Minibinder variants against a Sphingomonadales single-stranded DNA-binding protein

The target was a single-stranded DNA-binding protein from Sphingomonadales.

Target sequence: MKNTVTLVGFVGNAPEIRNLPNGATVTSVWLATSRNWKDADGKRQSETEWHRVTCFNGIGKAVAEHVAKGTMIMVTGRLHYTRWTDSEGQVRHGCEIVAEQVDFLAKAKAKAETEPLLV

Starting sequence of the 65-residue minibinder: SRERLIQKTLRILRVLGVSERDVRRFERYLRQGDDRRPREILKDNLNPEEQDGFMQMVERVNAMQ

Computed backbone of the complex, before any changes:
Amino acid sequence: MKNTVTLVGFVGNAPEIRNLPNGATVTSVWLATSRNWKDADGKRQSETEWHRVTCFNGIGKAVAEHVAKGTMIMVTGRLHYTRWTDSEGQVRHGCEIVAEQVDFLAKAKAKAETEPLLV
Amino acid sequence: SRERLIQKTLRILRVLGVSERDVRRFERYLRQGDDRRPREILKDNLNPEEQDGFMQMVERVNAMQ
Repeated sequence: MKNTVTLVGFVGNAPEIRNLPNGATVTSVWLATSRNWKDADGKRQSETEWHRVTCFNGIGKAVAEHVAKGTMIMVTGRLHYTRWTDSEGQVRHGCEIVAEQVDFLAKAKAKAETEPLLV
Repeated sequence: SRERLIQKTLRILRVLGVSERDVRRFERYLRQGDDRRPREILKDNLNPEEQDGFMQMVERVNAMQ
């Protein structure tokens, strides 16, 4: 059986970092990917999709250290669907990408002159 | 190493859907230390912001010569 997703895009926010009681860390980012095409009339169209990416432990620490808003990354991971019942009794659904590998492609433009890329 | 970074760059191009013909062209330019022509190949697949980001990888390869 296989569950693999590959995304290349730009990070939309500073990483959100949480430390769990057992000593593990969780780092979350939103990743934007773009899709561009021409419609039947020849007009250029664009669509941005947002993906919640969850990074555990060492991957999460690397993301927290190296990633900022505007960083370009490639994420390889797996789809993880979540489900819960809200305070009104409604079943809610979510989706996240659990990262298994992150490749850092480019710094955000505003930070390219202050830190060298060493990763 | 420079070779590892080259191979990583080519792998990402394939992930982005760049044809094998264009990946081979990109590789030739990259190995020659060309700092301009790789962007011409990116234009078919990436918007200007994405091109700017990806060209940082090319710059890192060229800096390792």

Every structure and every effect on binding described here came from calculation, not from experiment.

Step 1 applied p.Val15Arg + p.Gln56Arg to the starting binder and came out far behind in the prediction. Val15, in helix 1, had rested against the target's Thr6 and Met74, while Gln56, in helix 4, had touched target Ala106 and hydrogen-bonded to the backbone of Lys107. The variant could not be placed reliably on the target. A long, charged arginine may have suited neither site, but the two effects were not separated. The starting design remained the incumbent, the best so far and the basis for the next mutation.

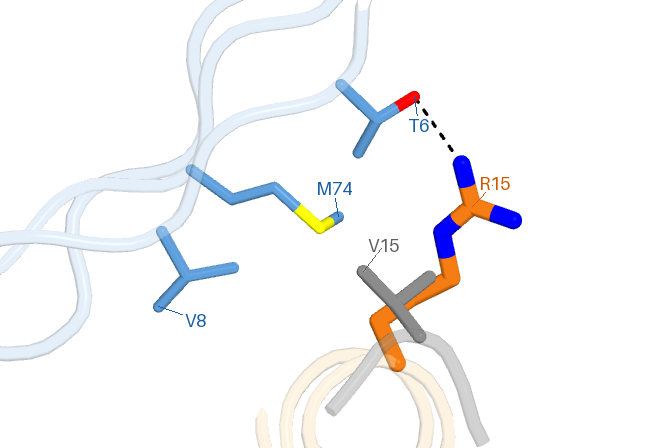
The binder's p.Val15Arg, with the old side chain in gray, the new one in orange and target Thr6, Val8 and Met74 in blue. The close-ups each come from a single predicted structure, whose polar contacts are dashed; a bond that most other predictions lack is treated as absent in the text.

Step 2, p.Ile12Ala in helix 1, brought a large predicted gain and became the incumbent. Isoleucine had contacted the target's Met74 and Leu105, whereas alanine reached only Met74. Nearby, binder Lys8 gained contact with target Leu105, and binder Arg11 met target Met74 and hydrogen-bonded to Thr76, although binder Val15 lost Met74. Removing bulk probably let the helix settle more comfortably against the target's strands.

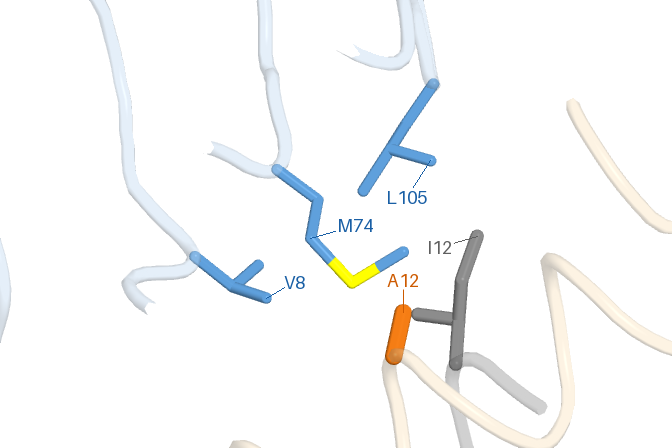
The p.Ile12Ala site beside target Val8, Met74 and Leu105.

Step 3 combined p.Lys8Asp + p.Asp52Lys, and the calculation strongly disfavored it. Lys8, in helix 1, had lain against target Asp103 and Leu105, forming a salt bridge with the aspartate, while Asp52, in helix 4, had only grazed target Lys109. No dependable model of the complex emerged. Each reversal would bring like charges together, a plausible cause of the loss, though neither was tested alone. The incumbent stayed.

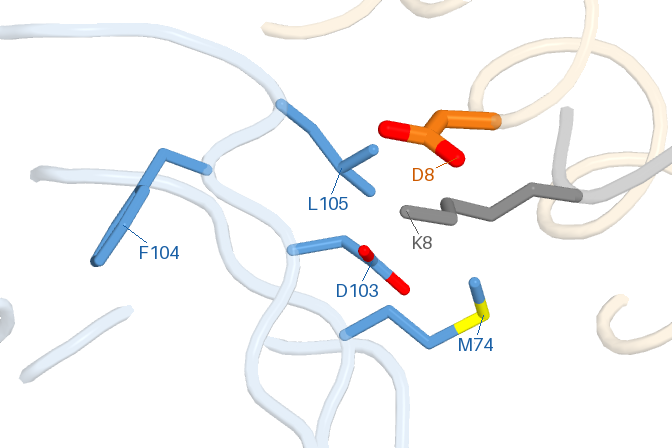
A view of p.Lys8Asp with target Met74, Asp103, Phe104 and Leu105.

In step 4, p.Lys8Tyr was predicted to weaken binding greatly and was dropped. The binder's placement was again uncertain, this time after a single mutation. Tyrosine cannot replace lysine's salt bridge to target Asp103, which suggested that the positive charge mattered, although a poor fit of the rigid ring could also have contributed.

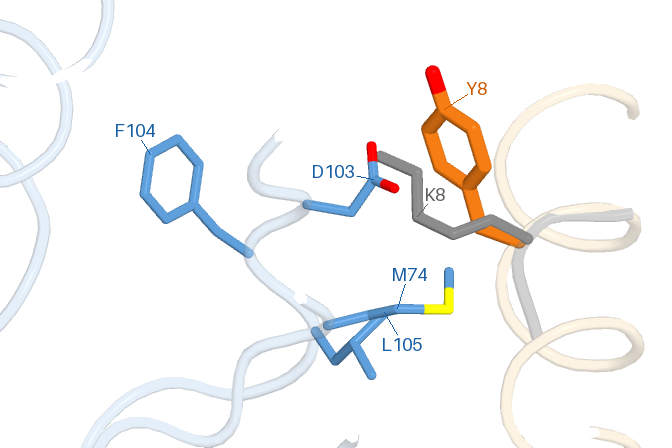
Target Met74, Asp103, Phe104 and Leu105 around p.Lys8Tyr.

Step 5, p.Met57Val + p.Arg60Leu in helix 4, underperformed by a wide margin in silico and was not kept. Both original residues had engaged target Leu105, Met57 through packing and Arg60 through a hydrogen bond to its backbone. The model gave no trustworthy arrangement for the variant. Valine has less reach than methionine, and leucine's side chain cannot donate a hydrogen bond, so either mutation could have loosened this patch.

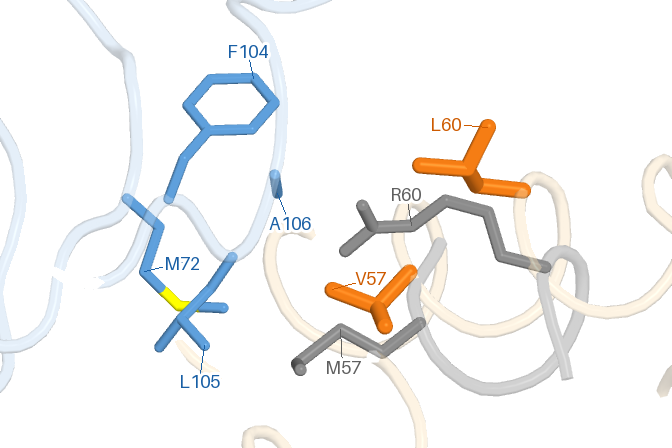
The mutations p.Met57Val + p.Arg60Leu near target Met72, Phe104, Leu105 and Ala106.

Step 6 paired p.Ala12Met + p.Phe54Val, for a large predicted loss that left the incumbent in place. Ala12 had touched target Met74, and Phe54, in helix 4, had leaned on target Met72. The new contacts could not be modelled with confidence. Methionine may have restored the crowding inferred at position 12, or valine may have been too short to cover Met72.

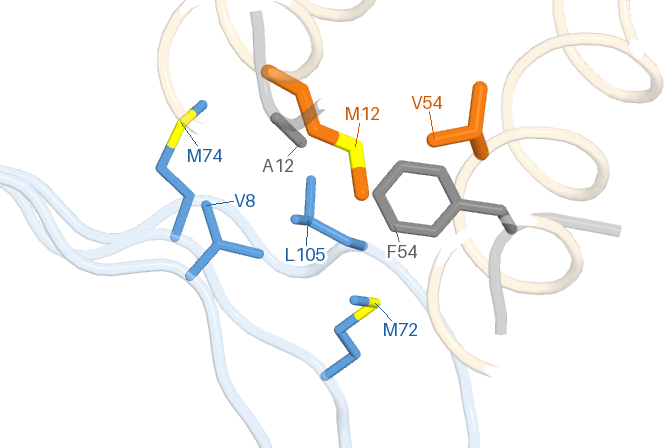
The sites of p.Ala12Met + p.Phe54Val with target Val8, Met72, Met74 and Leu105.

With p.Gln56Thr, step 7 fell far behind the incumbent in the prediction and was set aside. Glutamine had contacted target Ala106 and Lys107 and hydrogen-bonded to the Lys107 backbone, where a strand gives way to a loop. Threonine kept only the Ala106 contact. Although also polar, it was probably too short to reach that backbone.

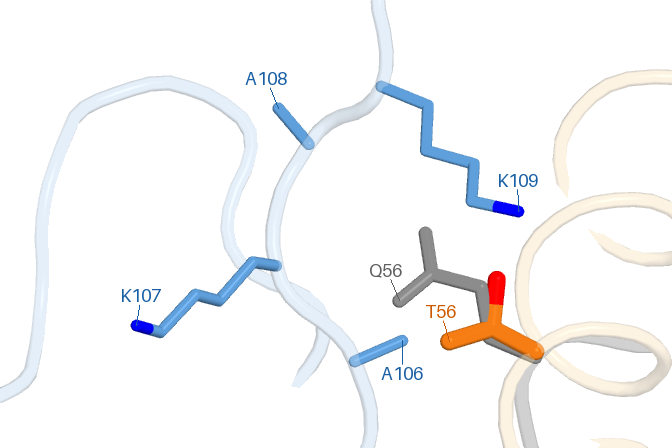
The binder's p.Gln56Thr alongside target Ala106, Lys107, Ala108 and Lys109.

Step 8, p.Glu49Arg in helix 4, was favored by the calculation and joined p.Ile12Ala in the incumbent. Glutamate and arginine both lay against target Phe10, so the contacts did not explain the gain. A positively charged guanidinium group generally suits an aromatic face better than a carboxylate does, but that remained only a possible reason.

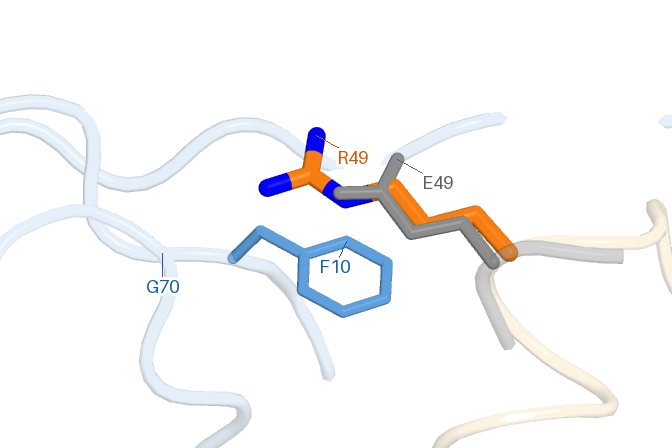
A close view of p.Glu49Arg with target Phe10 and Gly70.

Step 9 introduced p.Gly53Arg in helix 4, which was predicted to weaken binding and was not carried forward. Glycine had scarcely reached target Met72 and Ala106. Arginine spread across the target's Phe10, Met72, Ala106, Lys107 and Ala108 and hydrogen-bonded to the backbones of Gly70 and Lys107, but binder Asp52 lost its salt bridge to target Lys109. That loss, or the cost of fitting a long side chain into the space, may have outweighed the added contacts.

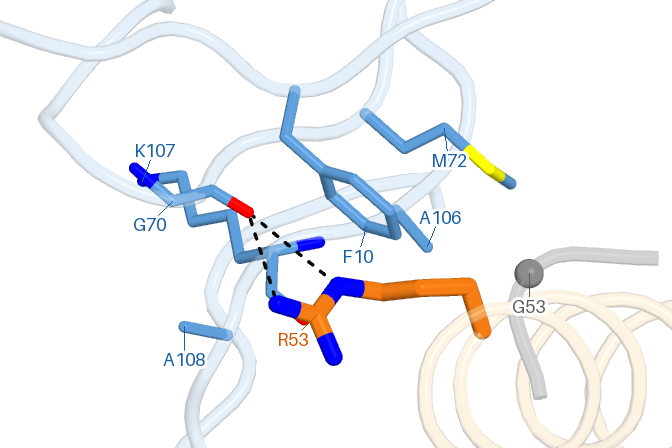
The p.Gly53Arg site among target Phe10, Gly70, Met72, Ala106, Lys107 and Ala108.

In step 10, p.Arg11Leu + p.Phe54Ile outperformed the incumbent in silico, and both mutations were carried forward. Leu11, in helix 1, kept arginine's contact with target Met74 but gave up the hydrogen bond to Thr76 and the salt bridge to Asp103. Ile54 sat against target Met72 as phenylalanine had, and binder Ala12 no longer rested firmly on target Met74. The contacts alone did not account for a gain. Aliphatic side chains may have fitted the two methionines better, but neither mutation could be credited separately.

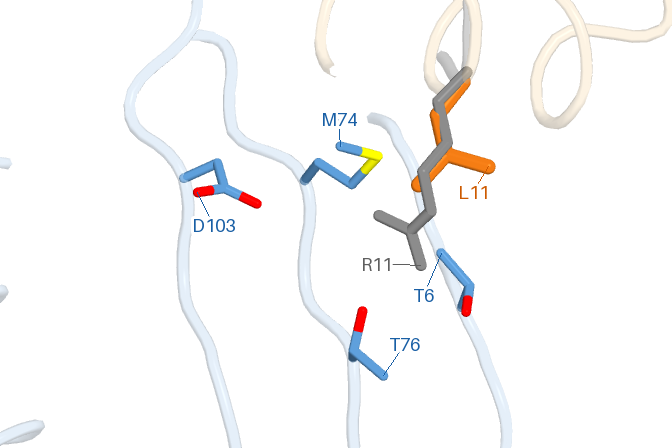
Target Thr6, Met74, Thr76 and Asp103 around p.Arg11Leu.

Step 11, p.Leu16Met + p.Pro38Asn, gave a predicted loss and was discarded. Leu16, in helix 1, had contacted target Val8, and methionine reached both Val8 and Met72. Position 38, in helix 3, made no consistent contact with the target before or after. The contacts left the loss unexplained, though a more flexible side chain at 16 or a change in the binder's own fold at 38 could have been responsible.

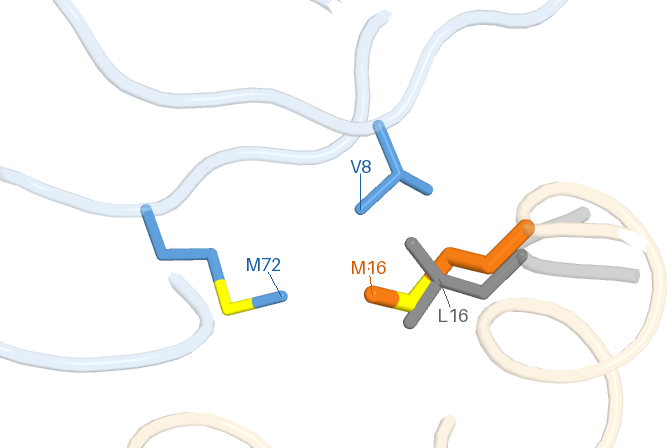
The binder's p.Leu16Met next to target Val8 and Met72.

Step 12 tried p.Val15Tyr, which was heavily disfavored by the calculation, so the incumbent held. Valine had by now been lying across the target's Thr6, Leu7 and Val8, whereas tyrosine touched only Thr6. A compact, branched side chain apparently nestled against this strand in a way that a large ring could not.

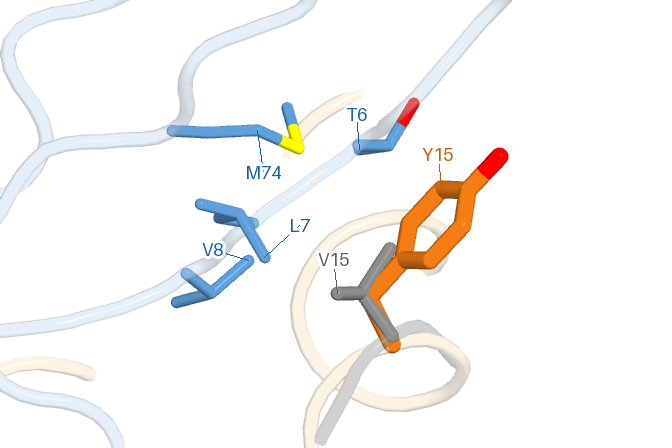
A view of p.Val15Tyr with target Thr6, Leu7, Val8 and Met74.

At the neighboring position, p.Leu16Tyr in step 13 produced a large predicted loss and was rejected. Tyrosine retained leucine's contact with target Val8 and added Met72, while binder Val15 lost target Leu7. The ring may have pushed this part of helix 1 away from the strand. As in step 11, reaching Met72 from position 16 came with no overall benefit.

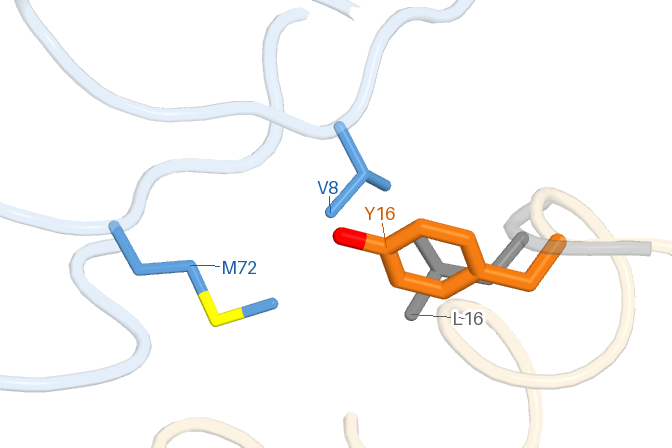
The p.Leu16Tyr site with target Val8 and Met72.

Step 14, p.Ala12Val, came out about level in the prediction, and alanine was retained. Alanine had only brushed the target's Val8, Met74 and Leu105, and valine made fuller contact with each. In exchange, binder Val15, Glu50 and Ile54 lost their respective contacts with target Leu7, Phe10 and Met72. Better local filling seemed to be offset by a poorer fit elsewhere.

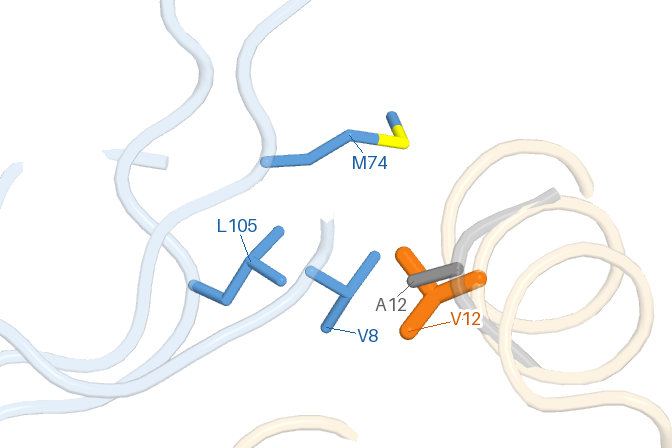
Target Val8, Met74 and Leu105 beside p.Ala12Val.

In step 15, p.Arg49Leu underperformed in silico, and the incumbent kept its arginine. Leucine still touched target Phe10, but binder Ile54 lost contact with target Met72. Since glutamate, leucine and arginine all reached Phe10, contact alone did not distinguish them. Arginine's advantage may have come from its charge or its length.

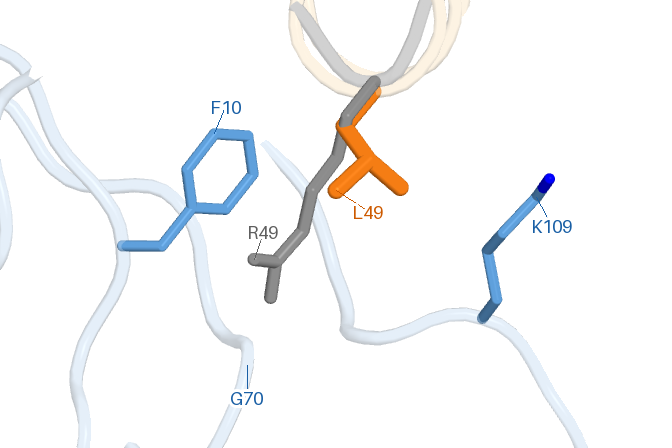
The binder's p.Arg49Leu with target Phe10, Gly70 and Lys109.

Step 16, p.Ile54Leu, left predicted binding essentially unchanged and did not displace the incumbent. Leucine met target Met72 just as isoleucine had, and binder Arg60 gained a hydrogen bond to the backbone of target Phe104 without a clear net benefit. Position 54 appeared to accept either branching pattern in a hydrophobic side chain of this size.

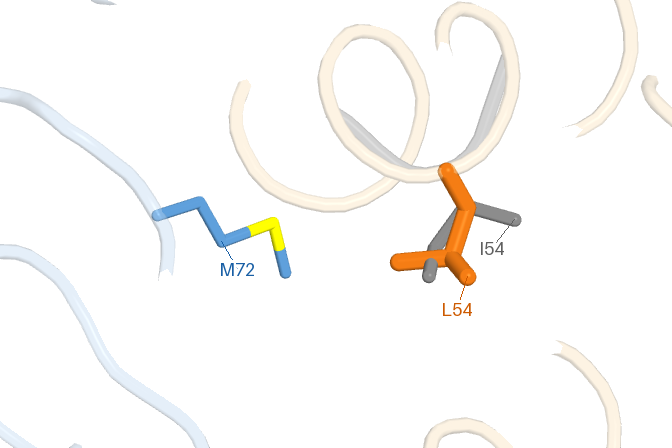
A close view of p.Ile54Leu and target Met72.

Step 17 combined p.Leu11Tyr + p.Gln56Phe and was predicted to weaken binding sharply, so neither mutation was kept. Leu11 had rested on target Met74, and Gln56 had touched target Ala106 while hydrogen-bonding to the Lys107 backbone. The variant found no convincing position on the target. Phenylalanine's side chain cannot make that bond, a likely liability, but tyrosine's bulk at position 11 may also have played a part.

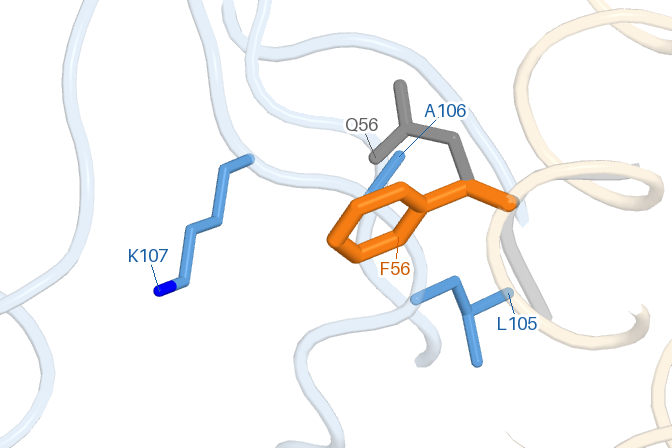
The p.Gln56Phe site near target Leu105, Ala106 and Lys107.

Step 18, p.Gln56Tyr, came out far behind in the prediction, and the incumbent stood. Tyrosine lay along the target's Leu105, Ala106 and Lys107 but lacked glutamine's backbone hydrogen bond. Although binder Arg49 gained a hydrogen bond to the backbone of target Gly70, the binder lost the salt bridge from Asp52 to target Lys109, the contact of Ile54 with target Met72 and the hydrogen bond from Arg60 to the target's Leu105 backbone. The ring seemed to unsettle much of helix 4's fit.

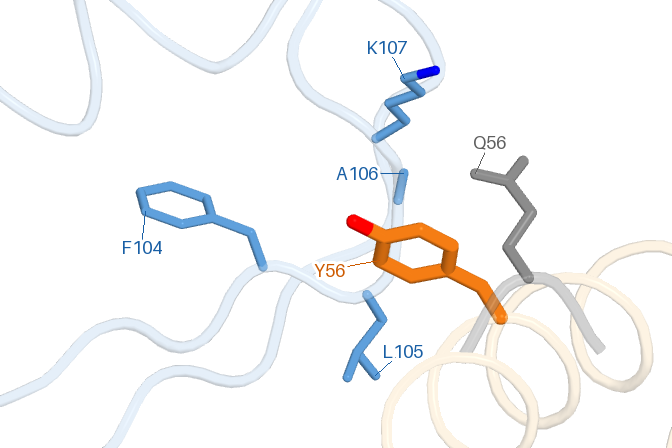
Target Phe104, Leu105, Ala106 and Lys107 around p.Gln56Tyr.

The best design overall was the incumbent from step 10, carrying p.Arg11Leu + p.Ile12Ala + p.Glu49Arg + p.Phe54Ile. It came out far ahead of the starting design in the prediction, and its interface was modelled with confidence.

Final sequence: SRERLIQKTLLALRVLGVSERDVRRFERYLRQGDDRRPREILKDNLNPREQDGIMQMVERVNAMQ

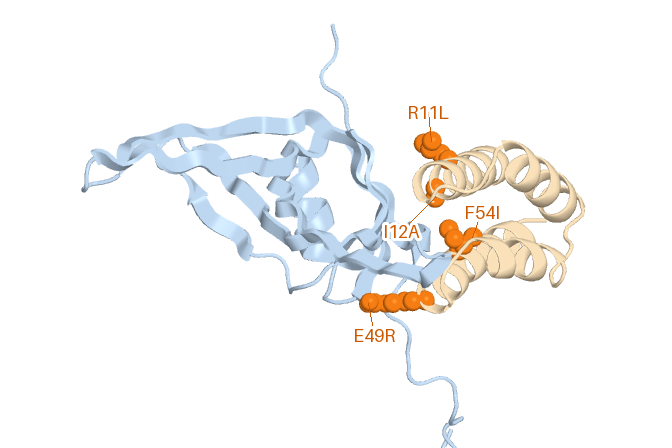
The whole final complex, with the target in pale blue, the binder in pale orange and the side chains that differ from the start as orange spheres.

Taken together, the predictions favored a binder that laid helices 1 and 4 across the target's strands, using modestly sized hydrophobic side chains supported by specific polar contacts. On helix 1, that meant lysine at 8 to pair with target Asp103, leucine at 11 against target Met74, and compact aliphatic residues, Val15 and Leu16, along the target strand from Thr6 to Val8. Position 12 did best when small: alanine was far ahead of isoleucine, and valine matched alanine in a later background. Leu11 was favored only as part of a pair with Ile54.

On helix 4, the calculations preferred arginine at 49 against target Phe10, which binder Glu50 also touched, and isoleucine or leucine at 54 against target Met72. Glutamine at 56, bonded to the target's Lys107 backbone, had no successful substitute among those tried. Binder Asp52 paired with target Lys109, and binder Met57 and Arg60 held target Leu105, though these positions were mutated only in combinations. The predictions argued against reversing the charges at 8 and 52 together, placing tyrosine at 8, 15, 16 or 56, shortening Gln56 to threonine, or replacing Gly53 with arginine. Larger side chains that gained contacts locally while costing them elsewhere brought no predicted advantage.